The binder covers a largely helical surface of a response regulator transcription factor from Actinomyces, where nonpolar side chains lie among charged ones, and extends to the target's arginine- and proline-rich N-terminal segment.

Target sequence: MTLAPRSVSAPWRRPGRPRPGSARRELDVIAAAAEGLTTEEIATRLYISTSTVKTHLHSAQDRVGARNRVHLAVLAERAGLLG

The binder is a nanobody (VHH) that starts as: QVQLVETGGGLVQPGGSLRLSCTASGFTFSDNSMNWVRQAPGKGLEWLSGIGAYGGRTYYADSVKGRFTISRDNAKNTLYLQMNSLQPDDTAVYFCAKGALFLDYDGNPILAEYYWGQGTQVTVSS

Structure prediction before any mutation:
């Protein structure tokens, strides 16, 4: 087996006041969840609906292979994606 | 430990089809999301497709969407990639990968903490 490289393409950014409709909010949502914010608090911080927050978390959990949002946050932290 | 063995590559004419298989061992296959990536000669790694562990949702890079289909058979610990409408630019070594697929701020895939096999060569040529 040759070495299996790990890839972190870009550092995640701490949330600001992003423009409405940004589709690239997954890492922002994961970072906020890892800080302990509720779905409603995340929605408020990122200026998106609670439905959109839930969609980001569900999609990320499935794609990543996380059992729940806590596991998702642990996996993201281990990958160096949370600052 | 983690072993991933890709098979099914070969030489095919433009417009042709191939089905790749990847057998997995050394981990609980059904609990893990799985991915296909490729590396063309002299190029970097390109993520192609992923399939989720729990919901079974499928994800595709724009370059292969509509032409490639990822699937899994958890009873056989096997991941598949059906490749249709192959073109010379699809020539590469194809790897099955176990890893966590995140999206960065630009929507680009980040495959974290991943393992891959030896790969299988796909060559598309007249």
């Amino acid at each position: 087996m040759t070495l299996a490289p790990r890839s972190v393409s870009a550092p995640w950014r701490r949330p600001g006041r992003p423009r409405p409709g940004s589709a690239r909010r997954e890492l922002d949502v994961i970072a906020a969840a890892a800080e302990g914010l509720t779905t409603e608090e995340i929605a408020t911080r990122l200026y998106i609906s609670t439905s959109t927050v839930k969609t980001h978390l569900h999609s990320a959990q499935d794609r990543v292979g996380a059992r729940n949002r806590v596991h998702l946050a642990v996996l993201a932290e281990r990958a160096g994606l949370l600052g | 430990q983690v072993q991933l063995v890709e098979t099914g590559g070969g030489l095919v004419q433009p417009g042709g089809s191939l089905r790749l298989s990847c057998t997995a061992s050394g981990f609980t296959f059904s609990d893990n999301s799985m991915n296909w990536v490729r590396q063309a000669p002299g190029k970097g790694l390109e993520w192609l497709s992923g399939i989720g562990a729990y919901g079974g949702r499928t994800y595709y890079a724009d370059s292969v969407k509509g032409r490639f289909t990822i699937s899994r058979d958890n009873a056989k610990n096997t991941l598949y990639l059906q490749m249709n409408s192959l073109q010379p630019d699809d020539t590469a070594v194809y790897f099955c990968a176990k890893g966590a697929l995140f999206l960065d701020y630009d929507g680009n895939p980040i495959l974290a903490e991943y393992y891959w096999g030896q790969g299988t060569q796909v060559t598309v040529s007249s």

All structures and effects on binding described here come from computation, not experiment. Residues are numbered sequentially along each chain, without an antibody scheme, and every swap is in the binder.

## Positions 103 and 109

In CDR3, Leu103 rests against target Arg63 and hydrogen-bonds through its backbone to target Glu26, while Pro109 has no steady partner. What follows from Leu103 to Phe together with Pro109 to Glu?

The calculation favors the pair, which is carried forward. Phe103 keeps the Arg63 contact but loses the Glu26 bond, and Glu109 bonds backbone to backbone with target Arg14. Binder Phe102 and Ala112 also reach target Ala79. Closer loop packing may explain the gain, but neither swap can be credited alone.

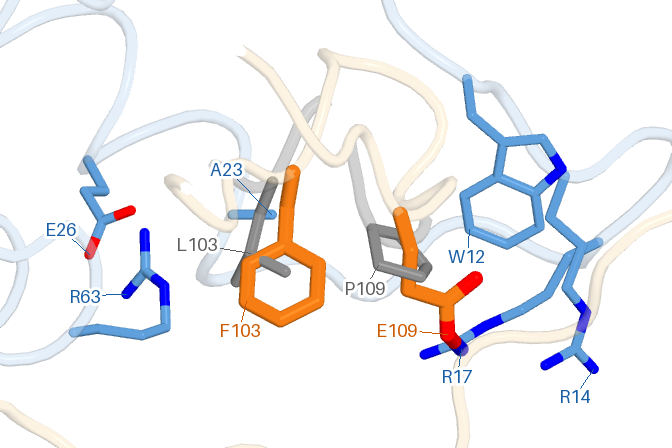
Leu103 to Phe and Pro109 to Glu, with the old binder overlaid on the new pose: old side chains gray, new ones orange, and target residues, including Arg14, Glu26 and Arg63, blue. Throughout, dashed lines are the polar contacts of just the one model drawn; a bond that most other predictions lack is treated as absent in the text.

## Position 102

Phe102 sits among target Ile30, Val64, Leu72, Leu75, Ala76, Ala79 and Leu81. How does Phe102 to Tyr fare?

It is strongly disfavored by the calculation, and no reliable binding pose emerges. This nonpolar pocket probably offers the added hydroxyl neither room nor a partner.

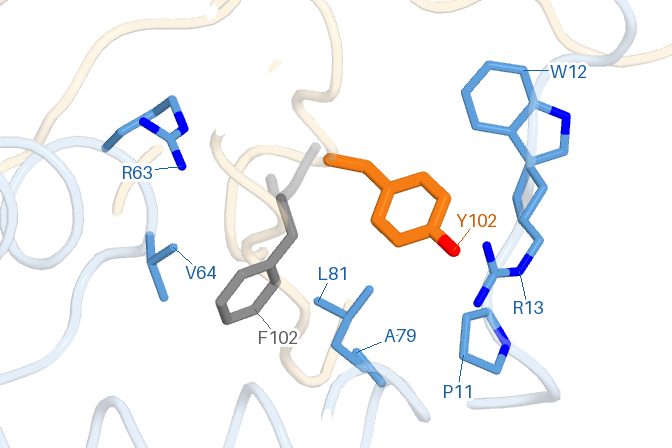
Phe102 to Tyr, overlaid on the earlier pose, with target Val64, Ala79 and Leu81.

## Position 52

Gly52 in CDR2 only grazes target Asp62 and Arg63. What does Gly52 to Ile do?

The swap is expected to reduce affinity sharply. The binder cannot be placed with confidence, perhaps because a branched side chain keeps CDR2 from approaching the helix.

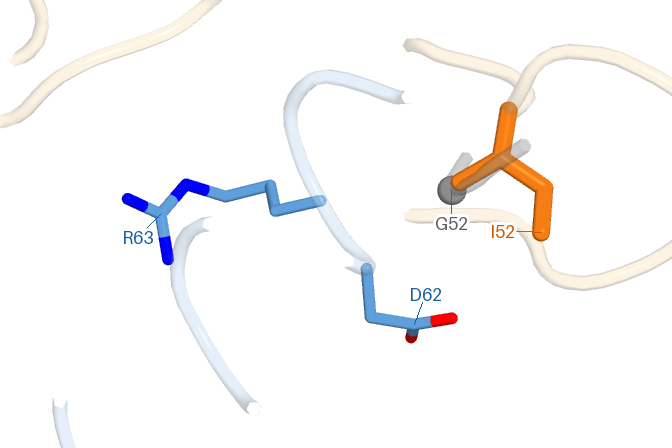
Gly52 to Ile beside target Asp62 and Arg63.

## Position 108

Asn108 in CDR3 leans on target Arg14. What comes of Asn108 to Gly?

The calculation disfavors it. Glycine hardly reaches Arg14, so lost packing or a looser loop may be responsible.

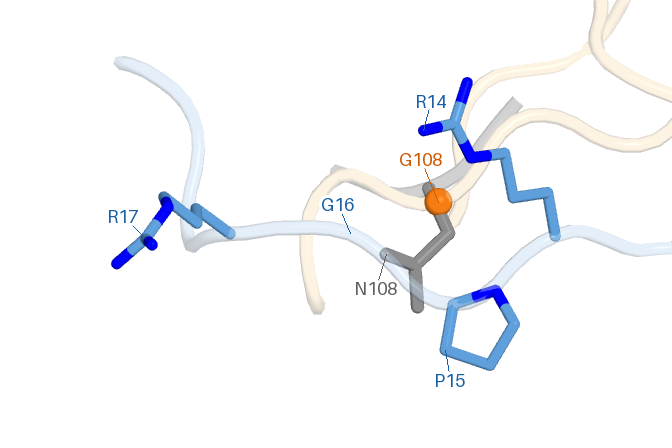
Asn108 to Gly with target Arg14 through Arg17.

## Positions 33 and 106

Ser33 in CDR1 hydrogen-bonds to the backbone of target Arg63 and Val64, and Asp106 in CDR3 pairs backbones with target Arg19. How do Ser33 to Tyr and Asp106 to Leu fare together?

A large drop in affinity is expected, and the pose becomes uncertain. Crowding by tyrosine or a reshaped CDR3 could be the cause; this variant cannot separate them.

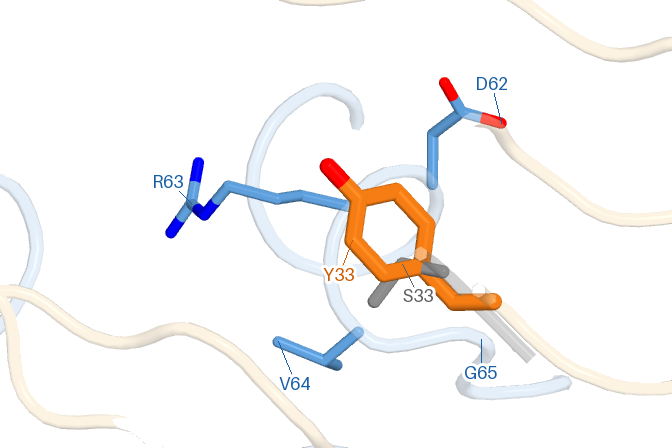
Ser33 to Tyr with target Asp62 through Gly65.

## Positions 54 and 111

In CDR2, Tyr54 touches target Gly65 and Ala66, and its backbone bonds to target Asp62. In CDR3, Leu111 meets target Trp12 through packing and a backbone hydrogen bond. What about Tyr54 to Trp plus Leu111 to Arg?

The calculation strongly disfavors this variant and finds no dependable pose. Either the larger ring or the new charge might disturb the fit.

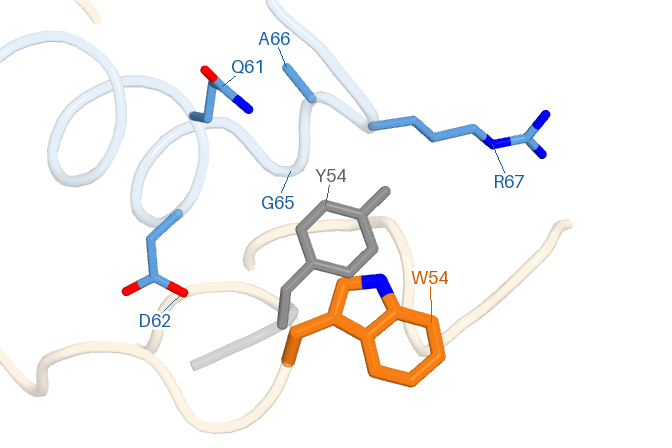
Tyr54 to Trp near target Asp62, Gly65 and Ala66.

## Position 55

The backbone of Gly55 in CDR2 hydrogen-bonds to target Asp62. What changes with Gly55 to Ser?

This swap is expected to enhance affinity and gives the best design so far. Serine keeps the backbone bond and adds one from its hydroxyl to Asp62, which likely secures the loop. Binder Tyr54 also trades packing against target Gly65 for a bond to the backbone of target Ala66.

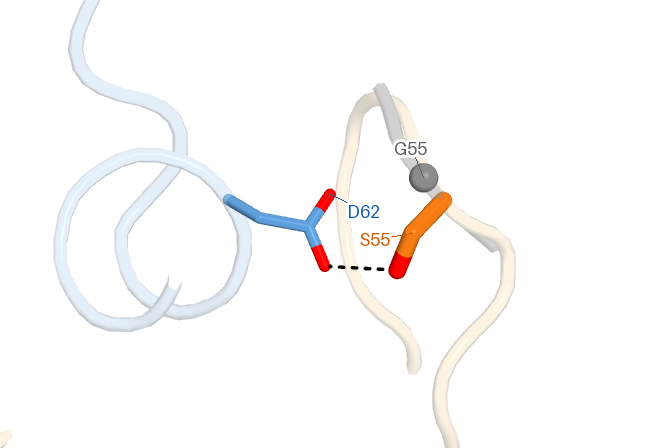
Gly55 to Ser beside target Asp62.

## Position 100

Ala100 in CDR3 lies against target Val64. How does Ala100 to Lys compare?

It is heavily disfavored by the calculation. Lysine touches target Leu75 as well as Val64, but binder Ala53 and Tyr54 lose their backbone bonds to target Asp62. The long side chain may gain contact at the price of unseating CDR2.

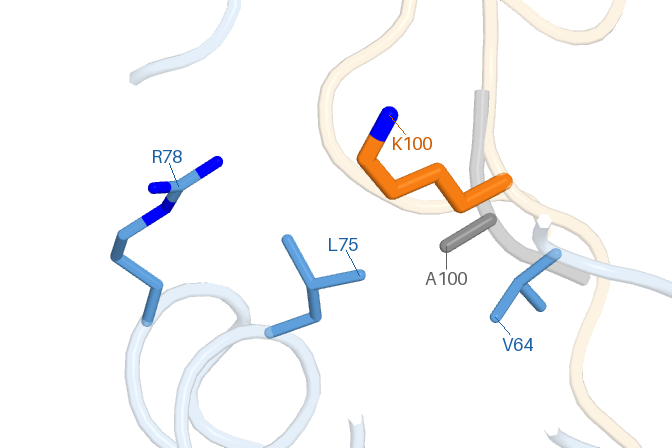
Ala100 to Lys with target Val64, Leu75 and Arg78.

## Position 111

Leu111 presses against target Trp12. What is the effect of Leu111 to Gly?

Affinity is expected to fall steeply, and the binder's placement is unclear. Glycine presumably removes the nonpolar surface that supports the tryptophan ring.

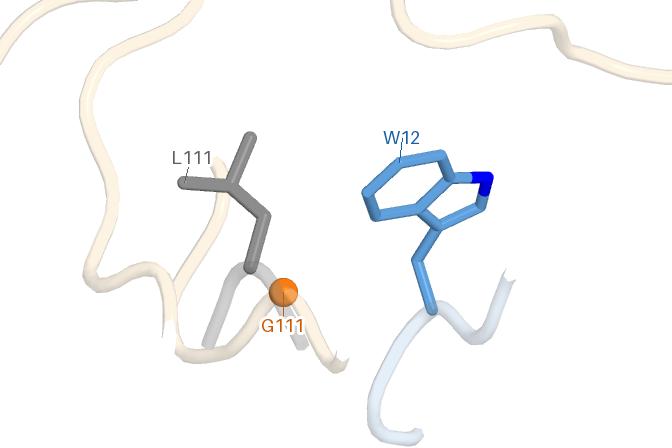
Leu111 to Gly beside target Trp12.

## Tyrosine at position 33

Ser33 still bonds to the backbone of target Arg63 and Val64. What does Ser33 to Tyr do alone?

The calculation strongly disfavors it, yielding no trustworthy pose. Tyrosine, probably too bulky here, could thus account for the earlier paired result, leaving the effect of Asp106 to Leu unknown.

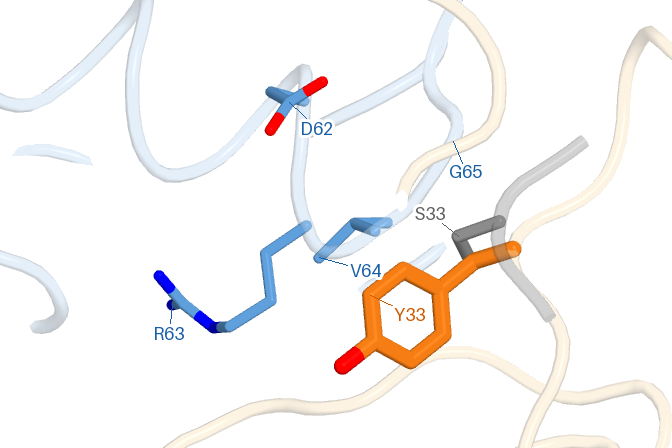
Ser33 to Tyr near target Arg63 and Val64.

## Position 104

Asp104 in CDR3 lightly brushes target Ala23, Leu27 and Leu81. How does Asp104 to Glu turn out?

It is expected to reduce affinity greatly, and the model settles on no clear pose. The sparse contacts do not explain this; the shorter aspartate may help shape the loop.

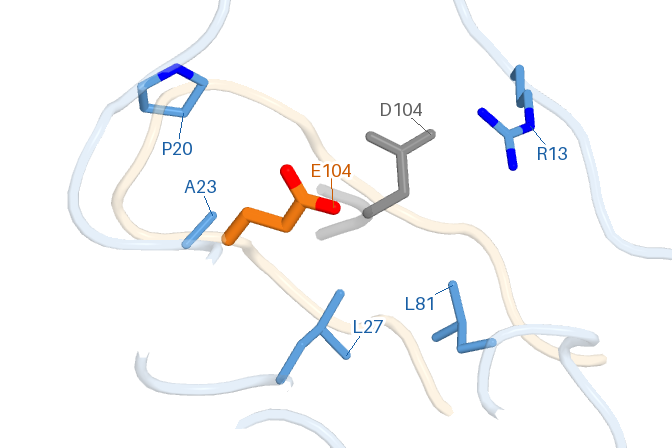
Asp104 to Glu, overlaid on the earlier pose, with target Ala23, Leu27 and Leu81.

## Glutamate at position 33

With Ser33 bonded to the target backbone at Arg63 and Val64, what follows from Ser33 to Glu?

This variant is strongly disfavored by the calculation. Glu33 finds no lasting contact, the binder shifts, and its Ala53 and Tyr54 lose their bonds to target Asp62. Like tyrosine, glutamate seems too large for a site that suits a small hydrogen-bond donor.

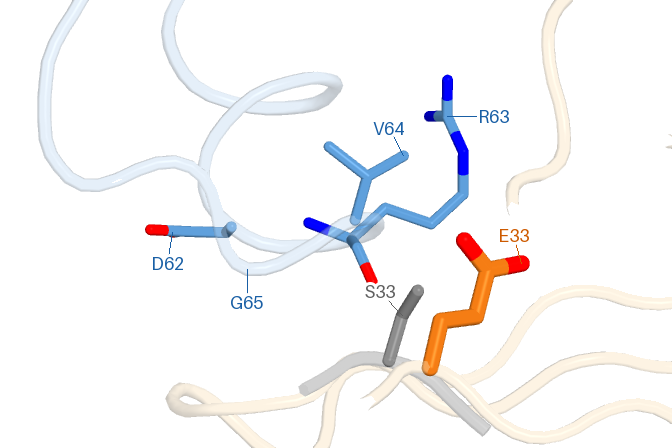
Ser33 to Glu with target Asp62 through Gly65.

## Position 107

Gly107 in CDR3 skims target Arg19 and Pro20. What does Gly107 to Met bring?

The swap is expected to reduce affinity. Methionine nevertheless packs against target Arg19 and Ala23, and neighboring binder residues gain backbone hydrogen bonds. These contacts leave the loss unexplained, though the loop may need glycine's flexibility.

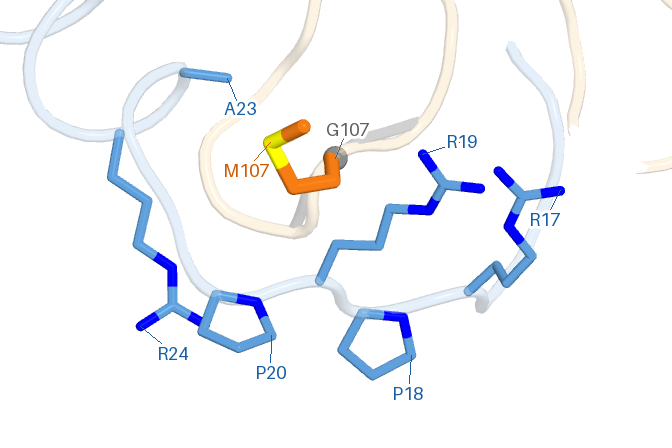
Gly107 to Met near target Arg19, Pro20 and Ala23.

## Position 57

Arg57 in CDR2 makes only glancing contact with target Ser59 and Asp62. How does Arg57 to Ser fare?

It is favored by the calculation and carried forward. The pose shifts, with serine scarcely touching Asp62. No new bond accounts for the gain; shedding a long, little-used side chain may let the binder settle better.

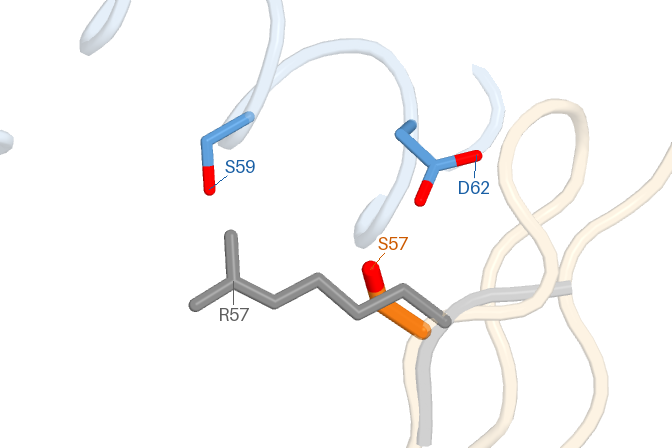
Arg57 to Ser with target Ser59 and Asp62.

## Position 109

Glu109, inherited from the first variant, now just grazes target Arg19. What happens with Glu109 to Pro, which restores the starting residue?

The reversal is expected to enhance affinity and is kept. Proline lightly touches target Trp12, Arg13 and Arg14, while binder Val37 and Leu111 gain packing against Trp12. Its rigid ring may steady CDR3 there. This hints that Phe103 drove the first variant's gain, although the surrounding design has since changed.

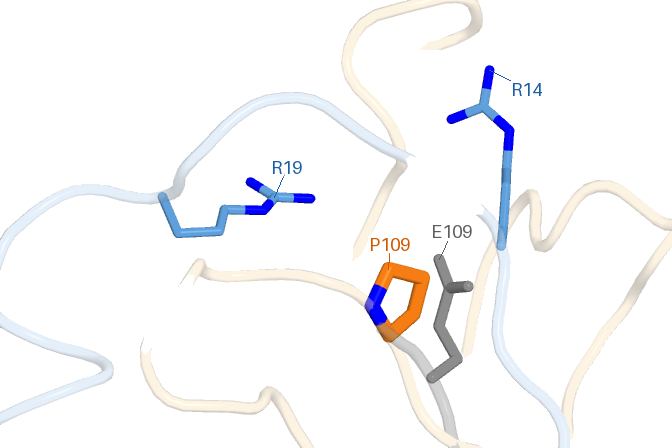
Glu109 to Pro with target Arg14 and Arg19.

## Position 101

Leu101 in CDR3 holds target Arg63 through packing and a backbone hydrogen bond. What comes of Leu101 to Ile?

The calculation disfavors it by a wide margin. Isoleucine retains both interactions, so the contacts offer no explanation. Branching nearer the backbone might strain the loop.

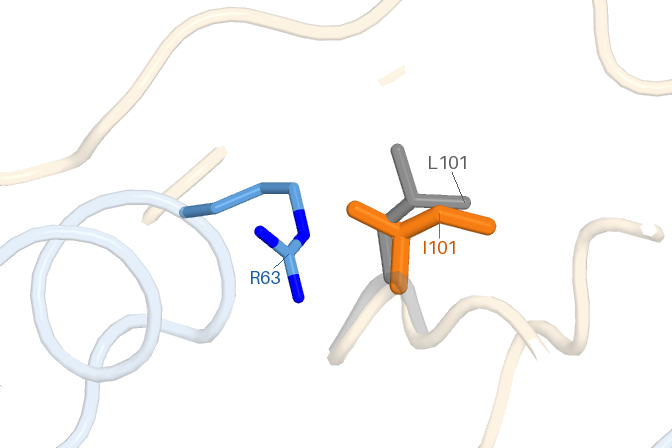
Leu101 to Ile beside target Arg63.

## Positions 103 and 110

Phe103 lies against target Arg63, and Ile110 against target Leu81. How does Phe103 to Gln combined with Ile110 to Gly compare?

The pair is expected to reduce affinity substantially, and no convincing pose remains. Both swaps remove nonpolar surface, a plausible cause, but their separate shares are unknown.

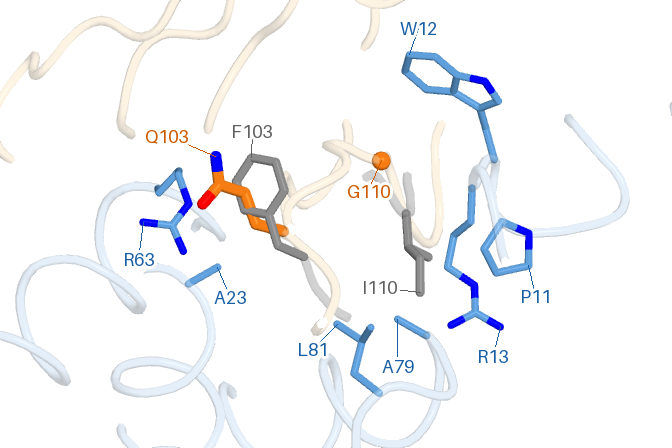
Phe103 to Gln and Ile110 to Gly with target Trp12, Arg63 and Leu81.

## What the predictions favor

The best design overall is the variant that restores Pro109. It carries Gly55 to Ser, Arg57 to Ser and Leu103 to Phe, and the calculation strongly favors it over the start, with a confidently modelled interface.

Final sequence: QVQLVETGGGLVQPGGSLRLSCTASGFTFSDNSMNWVRQAPGKGLEWLSGIGAYSGSTYYADSVKGRFTISRDNAKNTLYLQMNSLQPDDTAVYFCAKGALFFDYDGNPILAEYYWGQGTQVTVSS

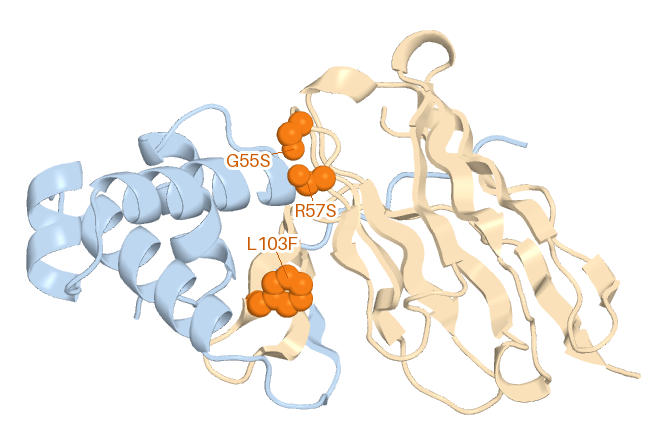
The final complex, with the target pale blue, the binder pale orange and side chains that differ from the start as orange spheres.

The predictions favor a nonpolar CDR3 core: Phe102 in the target's helical pocket, small Ala100 against target Val64, and Leu101 and Phe103 along target Arg63. Binder Ile110 covers target Leu81, while Leu111, Tyr114 and framework Val37, Leu45 and Trp47 surround target Trp12.

Beside this core, they favor small binder residues: Ser33 bonding to the target backbone, Ser55 joining the CDR2 backbone in holding target Asp62, and Gly52 and Ser57 nearby. In CDR3, they prefer Asp104, Gly107, Asn108 and Pro109 to the alternatives tried.

They weigh against bulk at binder positions 33, 52 and 100, a hydroxyl on the ring at 102, and removal of the side chain at 111. Even conservative swaps at 101 and 104 are strongly disfavored, and extra contacts alone do not ensure better predicted affinity.